# Designing a minibinder for a Pseudomonas TetR-type protein

An aspartate sits near the middle of this site, a negative charge on a helix that also presents glycine, alanine and larger hydrophobic residues. It belongs to the target, an HTH tetR-type domain-containing protein from Pseudomonas.

Target sequence: MRVLSPSAEKICLVAVEQFAESGYDAASLNDIAVAVGMRKPSLYAHFSGKVDLFEAVFERAIEAERLYVEGCFAGDGGLPGALYAQQLSERFLESAHLRFLLRAAFFPPADLRPLVSSGFEGYLARMGEVFGKALEQQFPTLDGEKRELFVDAYLGVIDSLIVELIYAGQAAYERRLRAMWTIFAASLRAAV

Starting binder: MSDRDYFFLKRLSRNLSAMVILFYYYVDDNGDDDDDRDDDDDGVTIDAFLDVFDWFFRRLALFL

This is the structural model for those sequences.
């Protein structure tokens, strides 16, 4: 992750809100500079343009949400993955990083599609790794082939939830979570 | 189909794969599964899987 000065980090924190709310195309470097409380030339001393700023913000959003996933799994007292799946809707409301990340993934800027695709797939892959370790620790007799299948199934559950967050909203998310988690938990118990 | 649609369809595809996996293990009564001992919420039925499958098609229809 690119190392930034405190001023550049502040620019990123303001920018993520603008990108999350308005999208890449509508976001304005001038509006970001005003919101940070600096002149536009001072912003350009840190970032060469909107692409450069977006890349720095994207790296930070990935890091923030990766740490959140890891924290949820570390604090999980029930069936692996339940806490993150339960918390994701509230995280979406709280975190401009998550809102930005999901918006970028579903509606990528044309010139940034490879960066966004690679970064988001890496984020999901890390989630799968953390979930797989939790399965191994809690169900050590579950063989590796079954564990890999349930990792893929969990990621499928998460995929259905992020679709609801983007396209439908919290009520649809809660209905989907109940349906998918009931099925997932029953199937996992049957397999262990 | 646009590149934006690809990300959305990949999410639906992985969910479909998840449903196949989950159905397989749900109906597998081999091993240490004690499902006849507990009758509280056999709420996961074939109808539950069909409901999630219907959801899949309704979300796919957003792009058709």

All structures and binding effects here are computed by a model, not measured. The binder has two helices and 64 residues, so residues numbered above 100 are always the target's. Each variant is built from and compared with the parent, the best design so far.

## 1. W55F

What happens when Trp55, in binder helix 2, becomes phenylalanine?

Prediction: W55F ranks lower. Trp55 rests against target Ser160, Glu164 and Arg176 and hydrogen-bonds to Glu164. Phenylalanine cannot make that bond, which may matter in this parent, but the variant has no reliable pose.

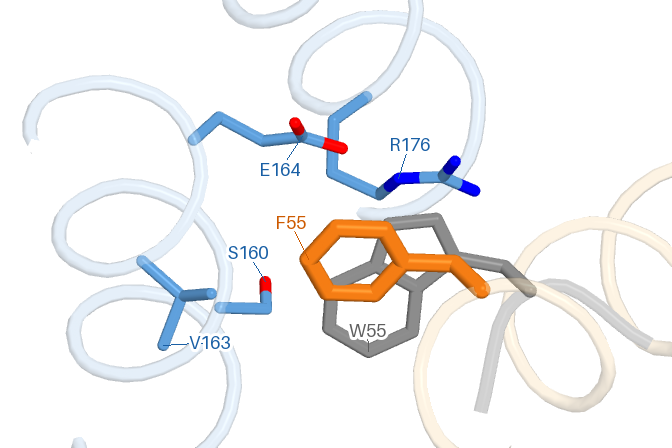
W55F beside Ser160, Glu164 and Arg176, with the old side chain gray, the new one orange and target residues blue. Here and below, any dashes link polar atoms that lie close in one sampled model; the text follows the consensus of the predictions, so the two can differ.

## 2. F8K and R11K

How do two lysines fare in helix 1?

Prediction: With F8K and R11K, predicted binding is far weaker, and the pose is uncertain. Phe8 lies against target Val163 and Tyr167, while Arg11 forms salt bridges with Glu121 and Asp159. Losing either the ring or arginine's broad charged group could be responsible.

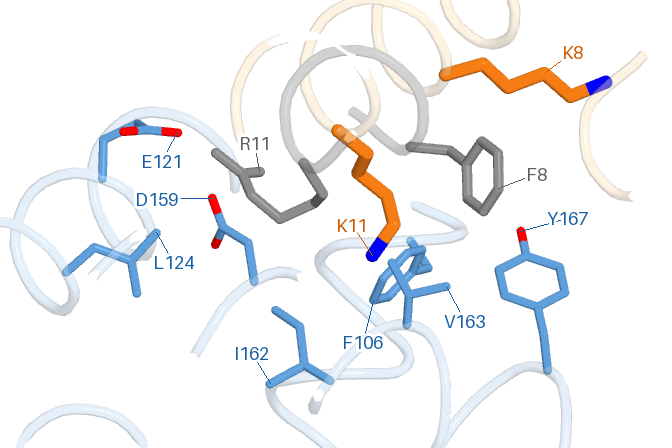
F8K and R11K overlaid on the parent's pose, near target Glu121, Asp159, Val163 and Tyr167.

## 3. L12Y

What does tyrosine do at position 12 of helix 1?

Prediction: L12Y is inferior by the score. Leu12 has no consistent target contact and the variant cannot be placed confidently, so contacts do not explain the drop.

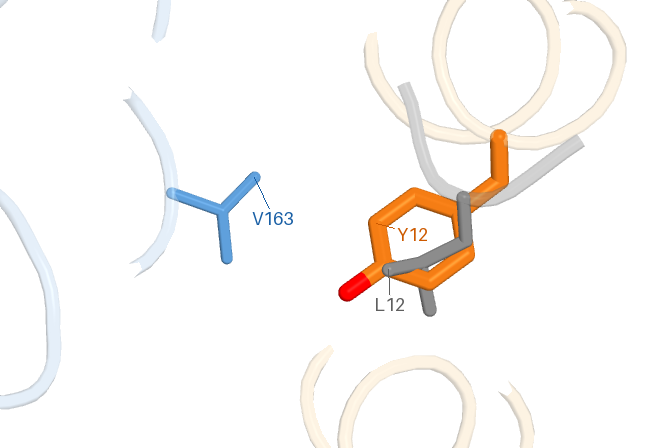
L12Y near target Val163.

## 4. R11N, R14Q and M19K

What if helix 1 trades two arginines for amides and a methionine for lysine?

Prediction: R11N, R14Q and M19K together rank far lower, with no dependable pose. Both arginines pair with target Glu121 and Asp159, whereas Met19 only grazes Met180. Lost charge pairing is a plausible cause, though Lys19 may also contribute.

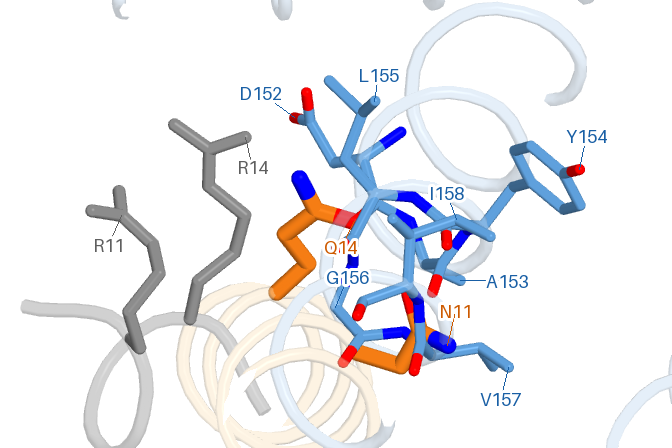
R11N and R14Q overlaid on the parent's pose, along target Asp152 to Ile158.

## 5. F7L

How does leucine compare with Phe7 in helix 1?

Prediction: F7L makes predicted binding much weaker. Phe7 nestles against target Ala105, Phe106 and Phe120. Leucine probably covers this aromatic patch less well, although its placement is unresolved.

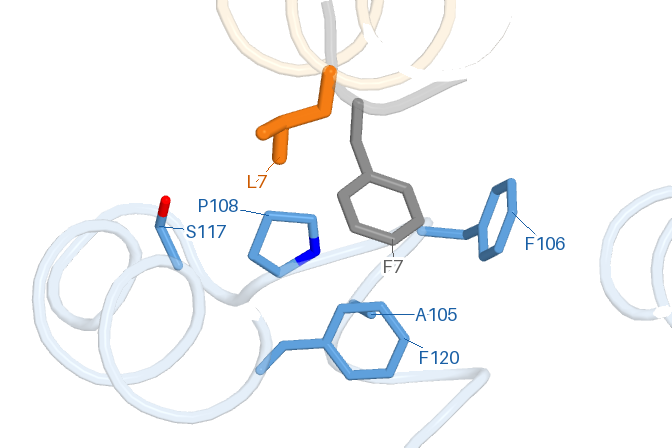
F7L beside target Ala105, Phe106 and Phe120.

## 6. F8E and Y26W

What follows from glutamate and tryptophan at opposite ends of helix 1?

Prediction: The F8E and Y26W variant ranks lower and lacks a trustworthy pose. Glutamate puts a charge where Phe8 meets target Val163 and Tyr167, and tryptophan adds bulk where Tyr26 meets Ala186. Either could be unfavorable.

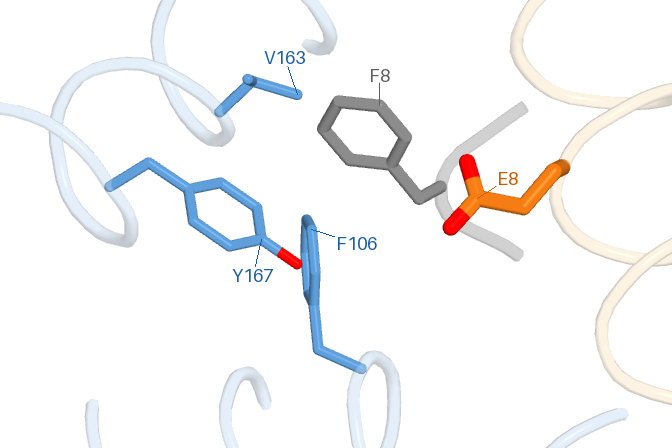
F8E near target Phe106, Val163 and Tyr167.

## 7. N15D

What if Asn15, midway along helix 1, becomes acidic?

Prediction: By the score, N15D is inferior. Asn15 touches target Ser160 and hydrogen-bonds to the Gly156 backbone. Aspartate lacks the amide donor and may be repelled by Asp159, though the variant's pose is too uncertain to tell.

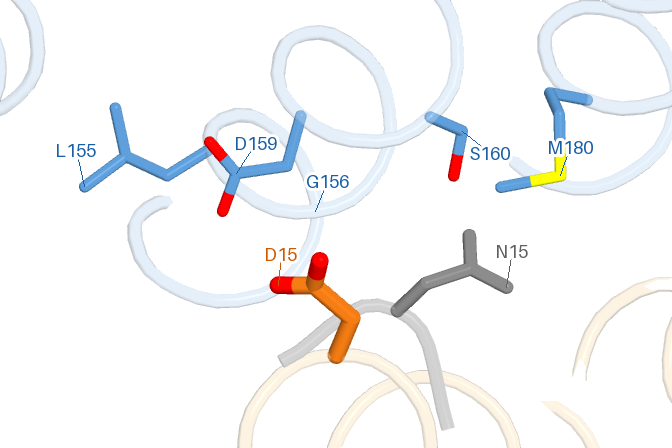
N15D beside target Gly156, Asp159 and Ser160.

## 8. M19W, I21E and D42N

How do two swaps in helix 1 combine with one in the connecting loop?

Prediction: M19W, I21E and D42N give far stronger predicted binding, and all three carry forward. Where Met19 only brushes target Met180, Trp19 lies against Ala153, Val157, Met180, Ile183 and Phe184 and hydrogen-bonds to the Ala153 backbone. Glu21 retains isoleucine's contact with Leu149, and Asn42 skims Thr182 and Ala186, where Asp42 has no steady partner.

The pose also shifts: Phe7 leaves Ala105 and Phe106, Phe8 trades Tyr167 for Ala105 and Phe120, and Arg11 reaches Leu124. Tryptophan filling a hydrophobic hollow is the likeliest explanation, but no variant isolates it.

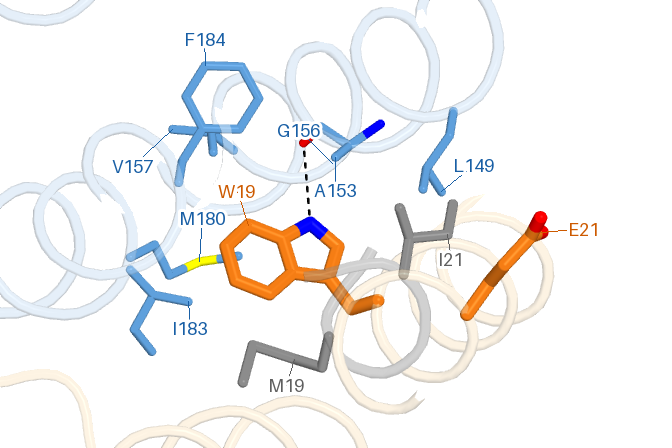
M19W and I21E with target Leu149, Ala153, Val157, Met180, Ile183 and Phe184.

## 9. L22A

What does shortening Leu22 in helix 1 do?

Prediction: L22A ranks lower. Alanine keeps leucine's contact with target Phe150 but not Ser187. Trp19 also loses Val157 and moves its hydrogen bond from the Ala153 backbone to that of Met180, suggesting that leucine helps seat the helix.

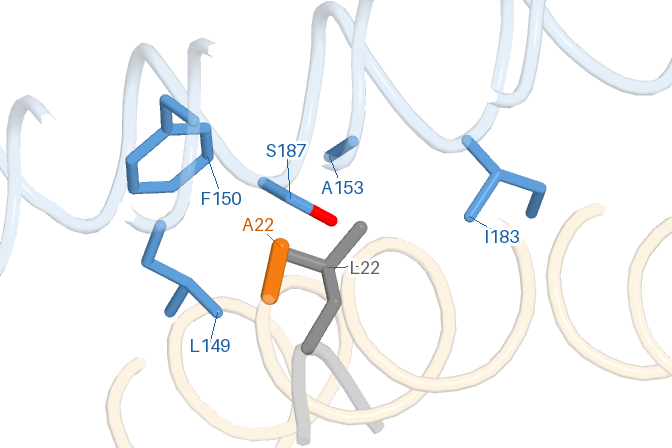
L22A near target Phe150 and Ser187.

## 10. E21D

Does the length of the acid at binder position 21 matter?

Prediction: E21D ranks about level with the parent, which is retained. Aspartate has only a glancing contact with target Leu149, but Tyr25 now meets that residue, perhaps compensating.

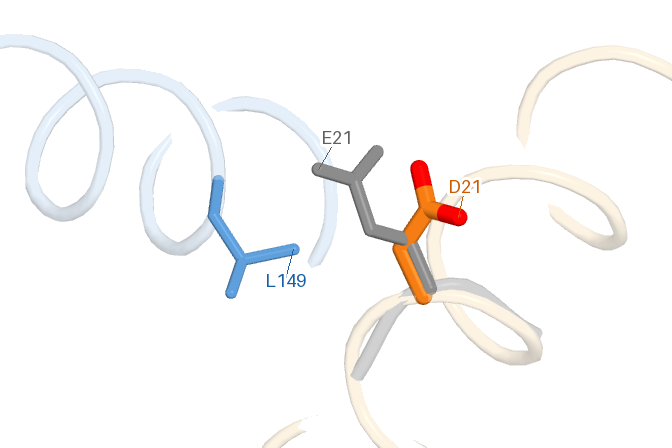
E21D beside target Leu149.

## 11. F8M and N42Y

What comes of methionine in helix 1 with tyrosine in the loop?

Prediction: The pairing of F8M and N42Y is far inferior by the score. Phe8 engages target Ala105, Phe106 and Phe120, whereas Met8 keeps only Phe106. Tyr42 finds no lasting partner, Val44 loses Ile183, and Phe63 loses Phe106. Reduced aromatic packing may be the cause, but the swaps are not tested separately.

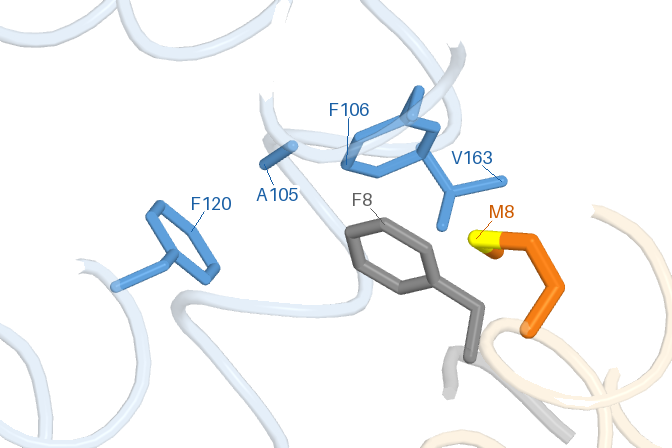
F8M with target Ala105, Phe106 and Phe120.

## 12. F8L, L22I and Y25M

How does helix 1 respond to three hydrophobic replacements?

Prediction: Predicted binding is far weaker with F8L, L22I and Y25M. Leu8 retains only target Phe106, which Phe63 again loses. Ile22 exchanges Ser187 for Leu149 and Ala153, and Met25 adds Phe150 to tyrosine's contacts. The resemblance to variant 11 points toward the missing Phe8 ring, without proving it.

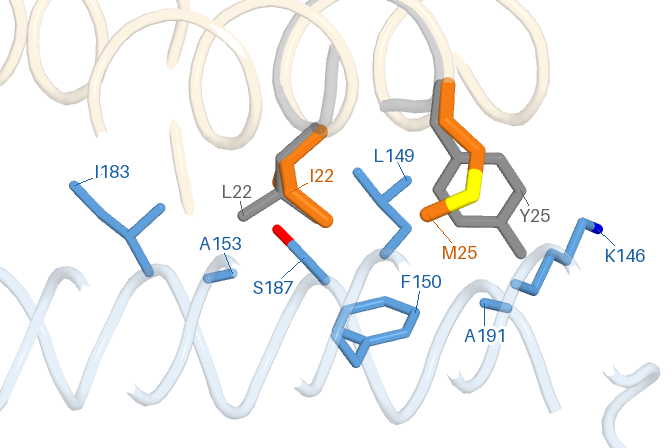
L22I and Y25M near target Lys146, Leu149, Phe150 and Ala153.

## 13. D5N

What happens when Asp5, in the loop before helix 1, becomes an amide?

Prediction: D5N ranks higher and becomes the parent. Asp5 has no regular target contact, but Asn5 hydrogen-bonds to the backbone of Ala105 and Phe106. An amide can donate to backbone carbonyls, as a carboxylate cannot, which likely explains the gain.

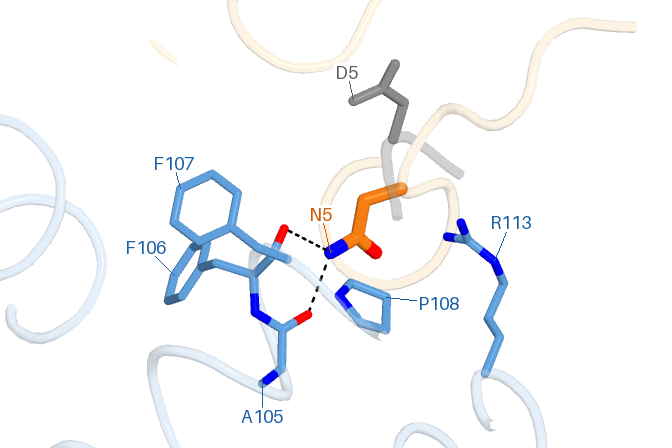
D5N beside target Ala105 and Phe106.

## 14. L9A and W55F

What is the effect of a smaller side chain in each helix?

Prediction: Together, L9A and W55F are superior by the score, and both are kept. Neither Leu9 nor Ala9 steadily touches the target. Phe55 stays against Ser160, Glu164 and Arg176 but gives up Val163 and the Glu164 hydrogen bond. Phe63 picks up Val163, Leu22 trades Ser187 for Ala153, and Tyr25 loses Ala191.

W55F alone ranks lower in variant 1, so the difference may come from Ala9 or from the changed parent and its shifted pose. The contacts do not settle which.

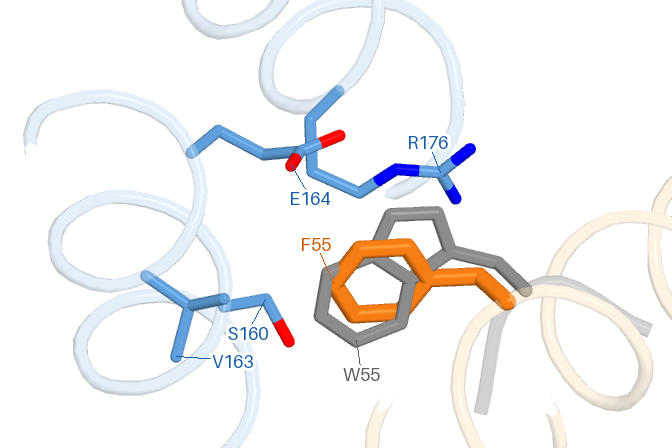
W55F with target Ser160, Val163, Glu164 and Arg176.

## 15. N15D and L22A

How do these two helix 1 swaps behave together in this parent?

Prediction: N15D with L22A ranks far lower. Asn15 now hydrogen-bonds to target Asp159, and Asp15 replaces that bond with a close approach of like charges. Ala22 keeps Phe150 but loses Leu149 and Ala153. Each swap also ranks lower alone in an earlier parent, so both probably contribute.

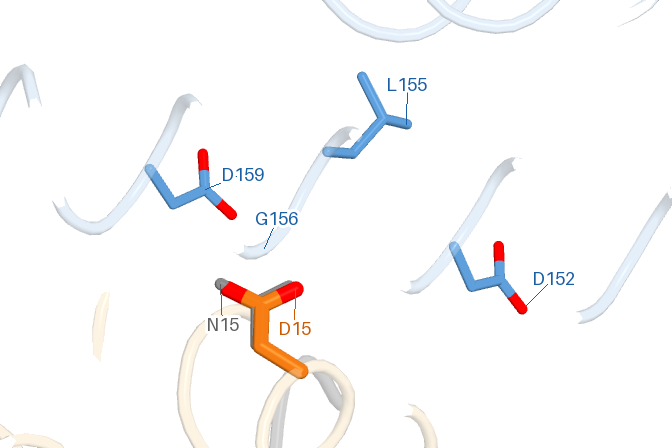
N15D near target Gly156 and Asp159.

## What this target wants from a binder

Variant 14 is the overall best, carrying D5N, L9A, M19W, I21E, D42N and W55F. Its predicted binding is far stronger than the starting design's, and its interface is confidently modelled.

Final sequence: MSDRNYFFAKRLSRNLSAWVELFYYYVDDNGDDDDDRDDDDNGVTIDAFLDVFDFFFRRLALFL

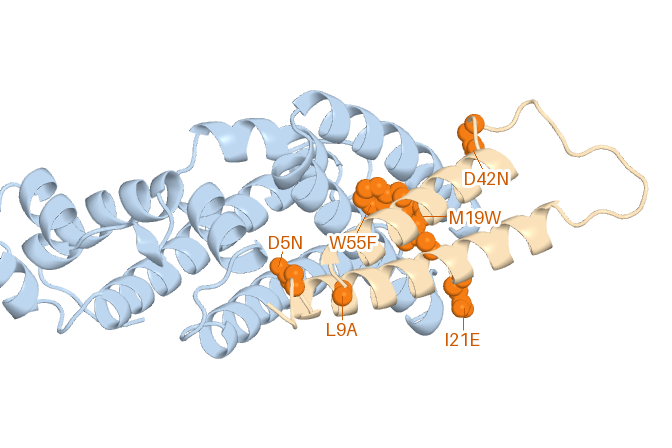
The final complex, with the target pale blue, the binder pale orange and side chains that differ from the start as orange spheres.

Along binder helix 1, the predictions favor phenylalanines at 7 and 8 around target Phe120, arginines at 11 and 14 facing the acidic Glu121 and Asp159 patch, and a neutral amide at 15. They also favor tryptophan at 19, between Ala153 and Met180, and leucine at 22 against Phe150. Support for positions 8, 11, 14 and 19 comes only from combined swaps.

Ahead of that helix, asparagine at 5 suits the target backbone. Helix 2 supplies modelled hydrophobic contacts with Met180, Ile183 and Tyr167, plus salt bridges from Asp51 to Arg175 and Arg176 and from Arg59 to Glu164. Position 21 accepts either acid, while the preferred ring at 55 may depend on context.

The predictions argue against removing the rings at 7 or 8, replacing the helix 1 arginines, placing an acid beside Asp159, or trimming Leu22 to alanine.